# Mutating a helical minibinder against a Rhodococcus (2Fe-2S)-binding protein

A tyrosine on a helix is the landmark of this site on the target, a (2Fe-2S)-binding protein from Rhodococcus. Around it lie leucines, acidic side chains and a cysteine-rich loop.

Target sequence: MTKVTYHLPDGTSARIDVEPGETLMNAALRNNLPGIVAECGGSCACATCHVHLPKKYSYCFTPPTDEETDLIAYLDAADDESRLSCQLVVDDSDNEIHIRVADSR

Starting binder, 86 residues: NHMERLKEIKKNIRLIGLFIKAIIATIENAIRKLKEAISAYESGESKMSEEELIAKLREIIENAISNILLHIKLIKKATKKIIELL

Here is the predicted structure of the unmutated complex.
């Protein structure tokens, strides 16, 4: 089970136990985290699931597809750590990960 | 060159499709959340006052509108890019 700390735009944080096979977006939504309002109806990538994943944790996830990369390029807050949380699927390891939720307004 | 422009146009058309899909998902999820909040209030499952329910419903709608407007902005950006490449 992966423990993920979501650092929110207002400066607060929340730690969630994320189940294997679950996306970081779905885990945040089922725990009603503020600032993640994107709802992918299954597989939909959208701009409001934008997070910043520190490079030291990038090995925990598959690299972004061309589609994810193309979408991220349109986001004003994007940087070289930007990912879409709907694409970040945890495995069955016992890692601890910190991410920052983007301010996508 | 001409082939590179066509490749970029195709990319932006695909992105517009994704942004439209995100708008549809936002609307569907907002409707679900509104129905769930009303049902929880009416059943007594939630101990919200009527004023708290109205505030909750307003928040759901305002978040949905904000998300829709964000994706419309992205559609406009992608459309402008396509026009520039023609």
């Amino acid at each position: 089970m992966t423990k993920v700390t979501y650092h929110l735009p207002d400066g607060t944080s929340a730690r969630i136990d994320v189940e294997p096979g679950e996306t970081l977006m779905n885990a945040a939504l089922r725990n009603n985290l503020p600032g993640i309002v994107a709802e992918c109806g299954g597989s939909c990538a959208c701009a409001t699931c934008h997070v910043h994943l520190p490079k030291k944790y990038s090995y925990c996830f598959t690299p972004p597809t061309d589609e994810e990369t193309d979408l991220i390029a349109y986001l004003d807050a994007a940087d070289d750590e930007s990912r879409l949380s709907c694409q970040l699927v945890v495995d069955d390891s016992d890692n601890e990960i910190h991410i920052r939720v983007a301010d996508s307004r | 060159n001409h082939m590179e422009r066509l490749k970029e146009i195709k990319k932006n058309i695909r992105l517009i499709g994704l942004f439209i899909k995100a708008i549809i998902a936002t609307i569907e999820n907002a409707i679900r959340k509104l129905k769930e909040a009303i049902s929880a209030y009416e059943s007594g499952e939630s101990k919200m006052s009527e004023e708290e329910l109205i505030a909750k419903l307003r928040e759901i709608i305002e978040n949905a509108i904000s998300n829709i407007l964000l994706h419309i902005k992205l559609i406009k950006k992608a459309t402008k890019k396509i026009i520039e490449l023609l």

All structures and changes in binding described here were computed, and none was checked by experiment.

At the start, the target's Tyr74 met binder Asn12 and Leu15 from helix 1, and Leu74 and Lys77 from helix 2. Binder His71 hydrogen-bonded to the backbone of target Ala47. Each trial was compared with the baseline, the best design up to that point.

## Trial 1: Leu15Phe, Lys21Phe and Asn67His

With Leu15Phe, Lys21Phe and Asn67His, the binder ended up with worse predicted binding. Binder Phe15 reached only the partners leucine already had: target Asp70, Leu71 and Tyr74. Phe21 merely grazed the target. Binder His67 and Thr26 gained hydrogen bonds to target Glu39, but Asn29 and Lys33 lost their bonds to it, possibly a poor exchange.

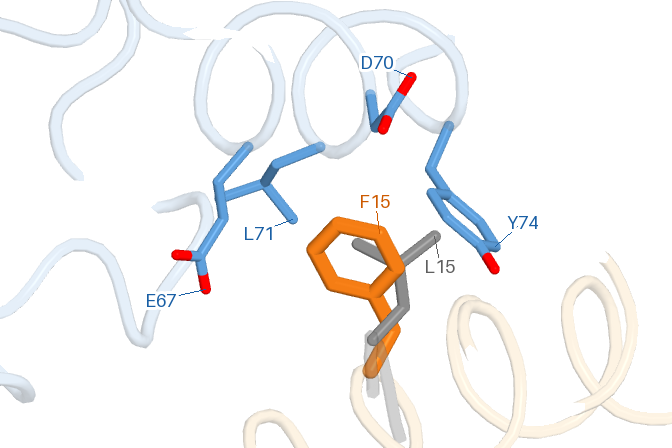
Leu15Phe, with the old side chain gray, the new one orange, and target Asp70, Leu71 and Tyr74 blue. The close-ups each come from a single predicted structure, whose polar contacts are dashed; a bond that most other predictions lack is treated as absent in the text.

## Trial 2: His71Phe and Ala78Phe

The His71Phe and Ala78Phe mutant had greatly diminished predicted binding. It could not be placed reliably on the target, so its contacts were unknown. Phenylalanine cannot make histidine's hydrogen bond to target Ala47, and a ring at binder position 78 might have crowded target Tyr74.

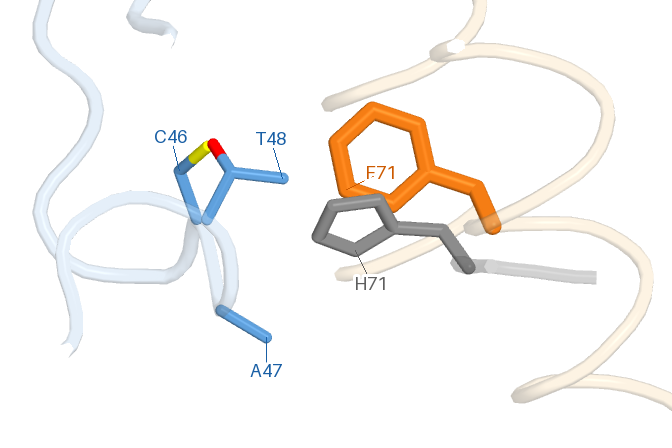
His71Phe beside target Cys46, Ala47 and Thr48.

## Trial 3: Lys33Asn, Leu70Tyr and His71Leu

What Lys33Asn, Leu70Tyr and His71Leu did, basically, was reduce predicted binding. Binder Asn33 lacked lysine's salt bridge to target Glu39, Tyr70 lay against target Arg105 instead of Ala47, and Leu71 found no lasting partner. Losing the hold on both Glu39 and Ala47 probably outweighed the new contacts.

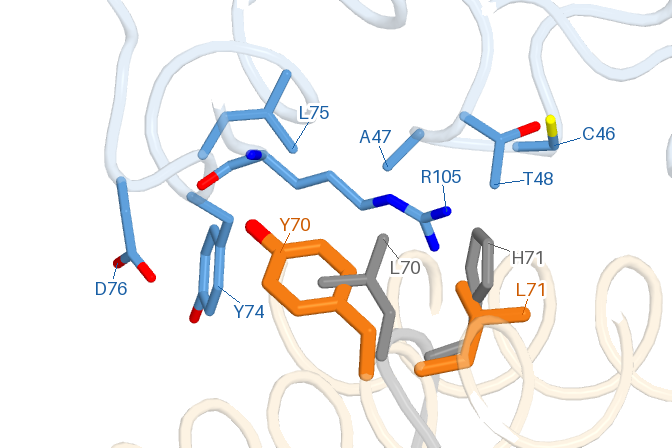
Leu70Tyr and His71Leu near target Ala47, Thr48 and Arg105.

## Trial 4: Leu74Tyr, Ala78Val and Lys81Arg

In this binder, Leu74Tyr, Ala78Val and Lys81Arg boosted predicted binding, and all three entered the baseline. The binder's new Tyr74 kept leucine's contacts with target Tyr74 and Leu75, reached Ala47, and hydrogen-bonded to the backbone of Asp76. Further along helix 2, Val78 and Arg81 rested against target Tyr74, which their predecessors had only brushed. Fuller burial of that ring and the added bond may both have helped.

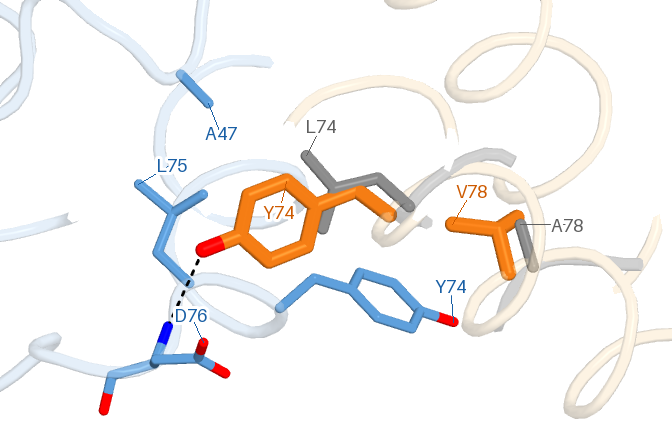
Leu74Tyr and Ala78Val with target Ala47, Tyr74, Leu75 and Asp76.

## Trial 5: Asn67Asp and Lys73Tyr

Under Asn67Asp and Lys73Tyr, the computed affinity moved upward, and both were carried forward. Binder Tyr73 replaced a salt bridge to target Asp76 with a hydrogen bond and packing. Binder Asp67 touched target Thr48, as the similarly sized asparagine had, while Ala25 gained contact with target Cys40. The tyrosine's broad surface may have improved the fit, but neither mutation was tested alone.

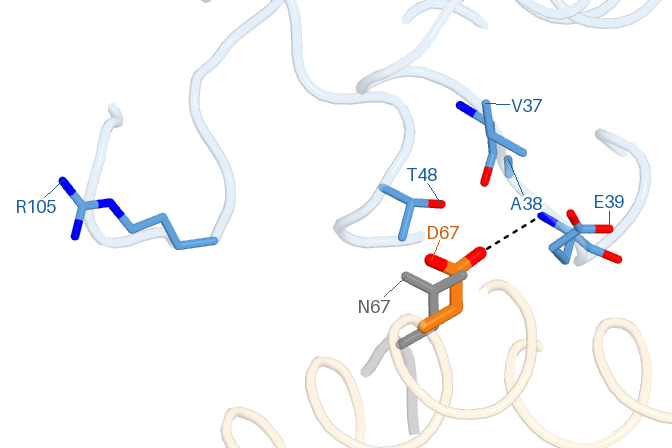
Asn67Asp near target Glu39, Thr48 and Arg105.

## Trial 6: Asp67Glu and Tyr73Pro

The binder with Asp67Glu and Tyr73Pro was predicted to be a far weaker hit than the baseline. Its longer Glu67 formed a salt bridge with target Arg105, but Pro73 let go of target Asp76, and binder Lys77 lost its hydrogen bond to the backbone of target Tyr74. Proline lacks the amide hydrogen a helix relies on, so it may have distorted helix 2.

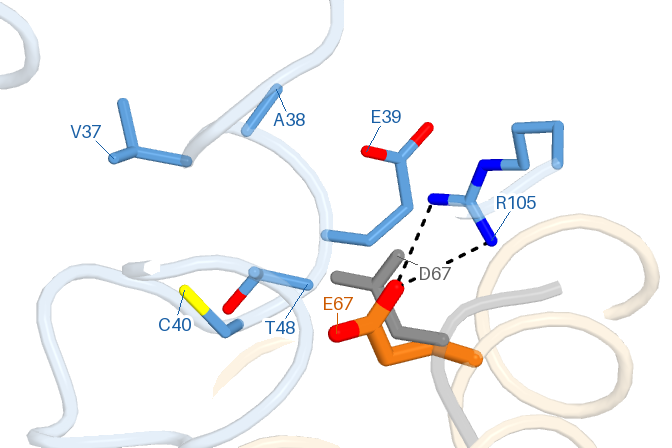
Asp67Glu near target Glu39, Thr48 and Arg105.

## Trial 7: Leu15Val and Lys76Arg

As for Leu15Val and Lys76Arg, the binder ended up binding better in the prediction and became the baseline. Binder Val15 kept target Asp70 and Tyr74 but gave up Leu71, which binder Leu18 took over. Binder Ala22 and Tyr74 also gained packing against target Cys46 and Asp76, respectively. The smaller valine perhaps let the helices settle closer. Binder position 76 had no stable contact before or after, though added help from arginine could not be excluded.

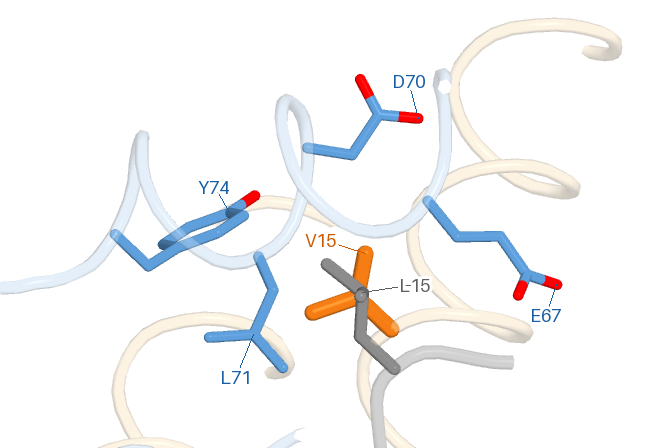
Leu15Val beside target Asp70, Leu71 and Tyr74.

## Trial 8: Ala25Gly and Asn29Phe

In the Ala25Gly and Asn29Phe mutant, predicted binding was roughly preserved, and the baseline stood. Binder Gly25 hardly reached target Cys40, while Phe29 leaned on target Glu39 without asparagine's hydrogen bond. Binder Lys33 lost its salt bridge too, but Arg14 formed one with target Asp70, which may have helped compensate.

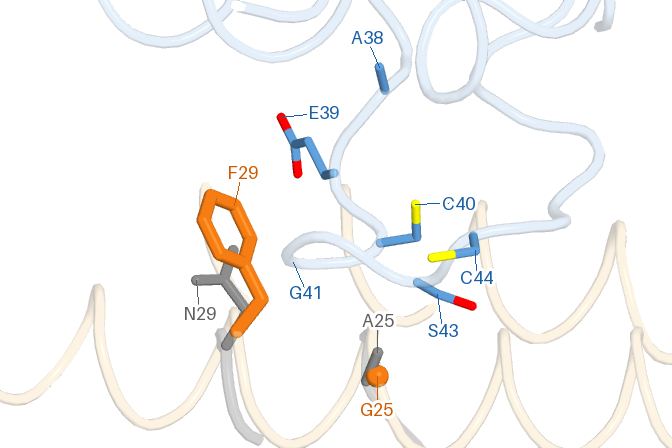
Asn29Phe and Ala25Gly beside target Glu39 and Cys40.

## Trial 9: Lys10Ile and Leu53His

What Lys10Ile and Leu53His did was leave predicted binding about as it was, and they were not kept. Neither binder position engaged the target before or after, which probably explains the tolerance.

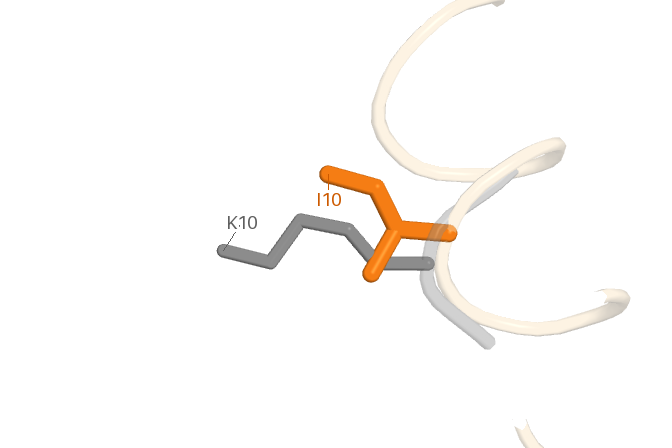
Lys10Ile, with no target residue close enough to draw.

## Trial 10: Lys11Arg, Val15Arg and Asn29Arg

In this binder, Lys11Arg, Val15Arg and Asn29Arg sharply reduced predicted binding. The old side chains had contacted target Asp70, Tyr74 and Glu39, but the mutant gave no trustworthy arrangement to compare. Although arginine might seem suited to an acidic surface, its bulk and charge may have been hard to accommodate at binder position 15.

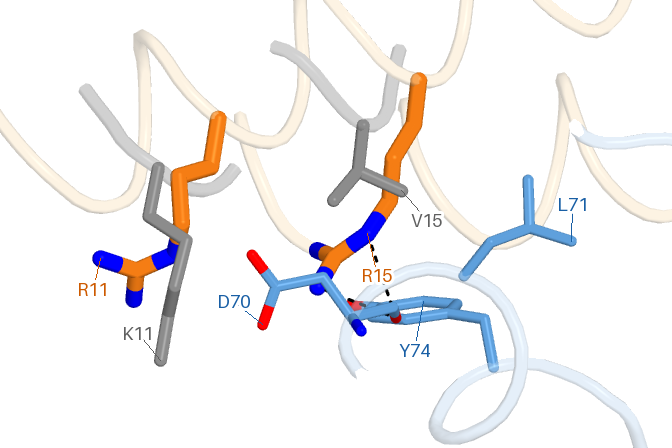
Val15Arg and Lys11Arg with target Asp70, Leu71 and Tyr74.

## Trial 11: Gly17Ala and Ile61Thr

Under Gly17Ala and Ile61Thr, the modelled affinity hardly moved, and the baseline stayed. Alanine generally suits a helix better than glycine does, but neither binder position held a target contact in either form.

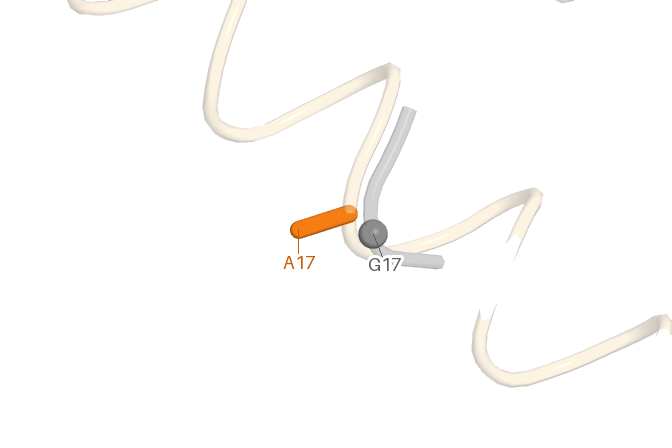
Gly17Ala, with no target residue within drawing distance.

## Trial 12: Ile31Pro and Ser46Ala

The binder with Ile31Pro and Ser46Ala was a comparable predicted hit to the baseline and was not adopted. Both positions, in helix 1 and the binder's loop, lay off the interface, although binder Asn29 lost its packing against target Glu39. A helical proline could still threaten folding.

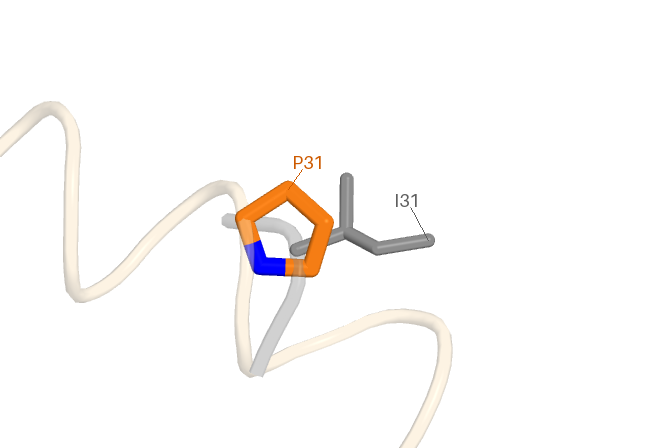
Ile31Pro, with no target residue near enough to show.

## Trial 13: Asn12Met and Phe19Ile

With Asn12Met and Phe19Ile, the binder ended up with far worse predicted binding. Binder Met12 lost the hydrogen bond to target Tyr74 and scarcely touched it. Binder Ile19 still met target Leu71, but neighbouring Leu18 no longer did. The missing bond, the missing aromatic ring or both could have been responsible.

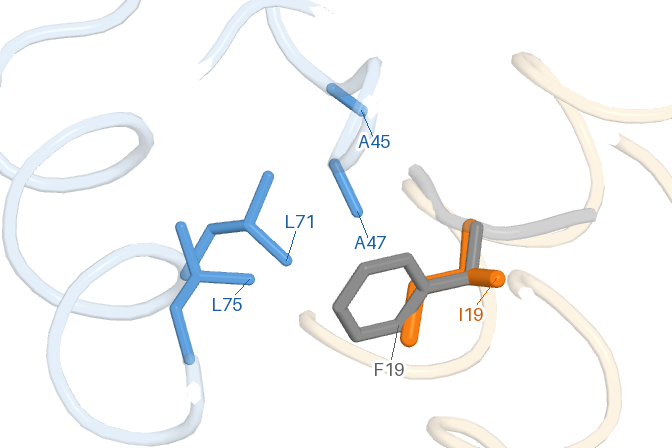
Phe19Ile among target Ala45, Ala47, Leu71 and Leu75.

## Trial 14: Leu18Phe and Lys77Gly

The Leu18Phe and Lys77Gly mutant showed severely diminished computed binding. Binder Phe18 retained target Glu67 and Leu71. Gly77, however, gave up lysine's packing and backbone hydrogen bond with target Tyr74, along with its salt bridge to Asp76. Those losses and glycine's tendency to loosen helices offered the likelier explanation.

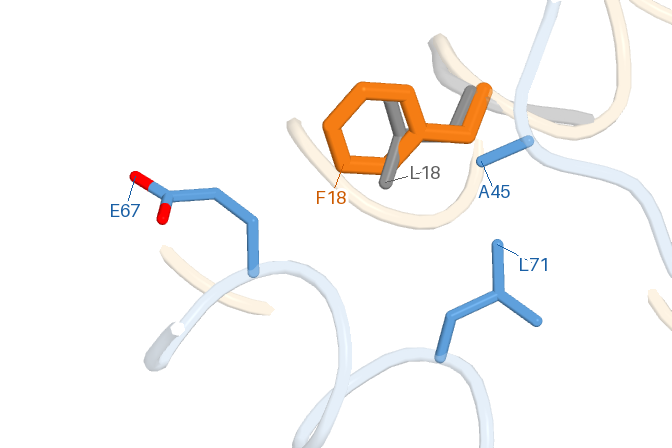
Leu18Phe beside target Ala45, Glu67 and Leu71.

## Trial 15: Asp67Lys, Leu70Asn and His71Ile

What Asp67Lys, Leu70Asn and His71Ile did, in essence, was reduce predicted binding. In this baseline binder Asp67 rested on target Glu39, and lysine added contacts with Val37, Ala38 and Cys46. Yet binder Asn70 only skimmed target Ala47, and Ile71 lost all of histidine's contacts, apparently the greater cost.

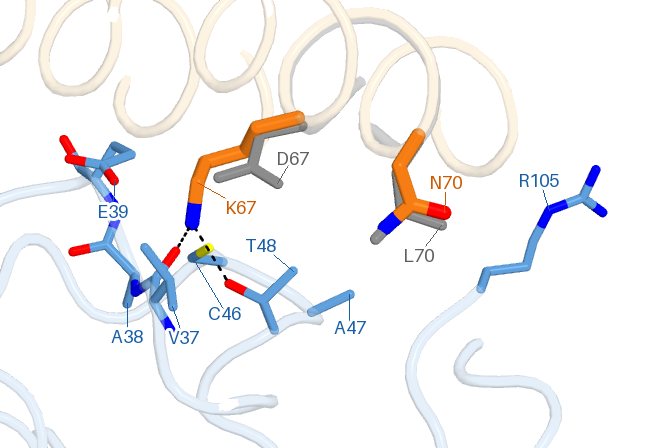
Asp67Lys and Leu70Asn near target Val37, Glu39 and Ala47.

## Trial 16: Leu18Met, Lys21Arg and Leu70Ser

In this binder, Leu18Met, Lys21Arg and Leu70Ser reduced predicted binding. Flexible Met18 added target Cys44 and Ala45 to leucine's partners, while binder Arg21 slipped off Cys44. Small, polar Ser70 barely reached target Ala47, and binder His71 lost its packing there, again suggesting that this alanine needed covering.

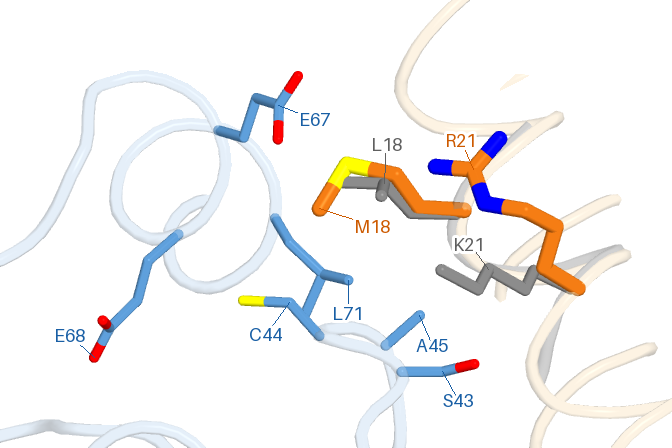
Leu18Met and Lys21Arg near target Ser43, Cys44, Ala45 and Glu67.

## What this target wants from a binder

The best design came from trial 7 and was predicted to bind far better than the start. It carried Leu15Val, Asn67Asp, Lys73Tyr, Leu74Tyr, Lys76Arg, Ala78Val and Lys81Arg.

Final sequence: NHMERLKEIKKNIRVIGLFIKAIIATIENAIRKLKEAISAYESGESKMSEEELIAKLREIIENAISDILLHIYYIRKVTKRIIELL

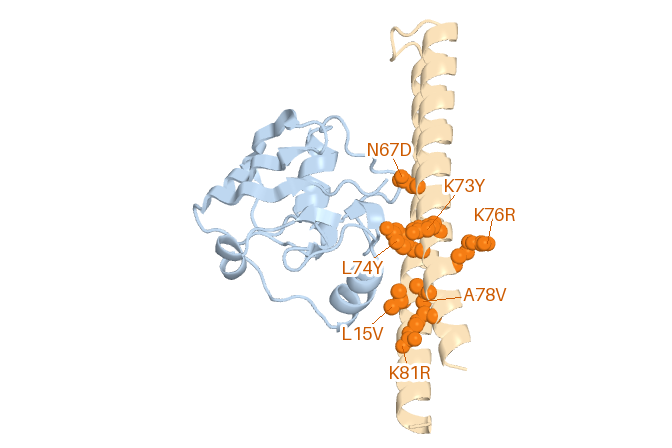
The final complex, with the target pale blue, the binder pale orange and the mutated side chains as orange spheres.

The predictions favored surrounding target Tyr74 from both helices, with hydrogen bonds from binder Asn12 and Lys77, compact valines at 15 and 78, and packing from Arg81. Binder tyrosines at 73 and 74 combined packing with hydrogen bonds to target Asp76. Hydrophobic binder Leu18 and Phe19 covered target Leu71, while Leu70 and His71 held target Ala47. The binder's contacts with target Glu39, including those of Asn29, Lys33 and Asp67, seemed more negotiable.

Because mutations came in groups, these individual preferences remained inferences. The predictions disfavored designs that replaced binder Leu70 or His71, put phenylalanine or arginine at 15, or placed proline or glycine on the contact face of helix 2.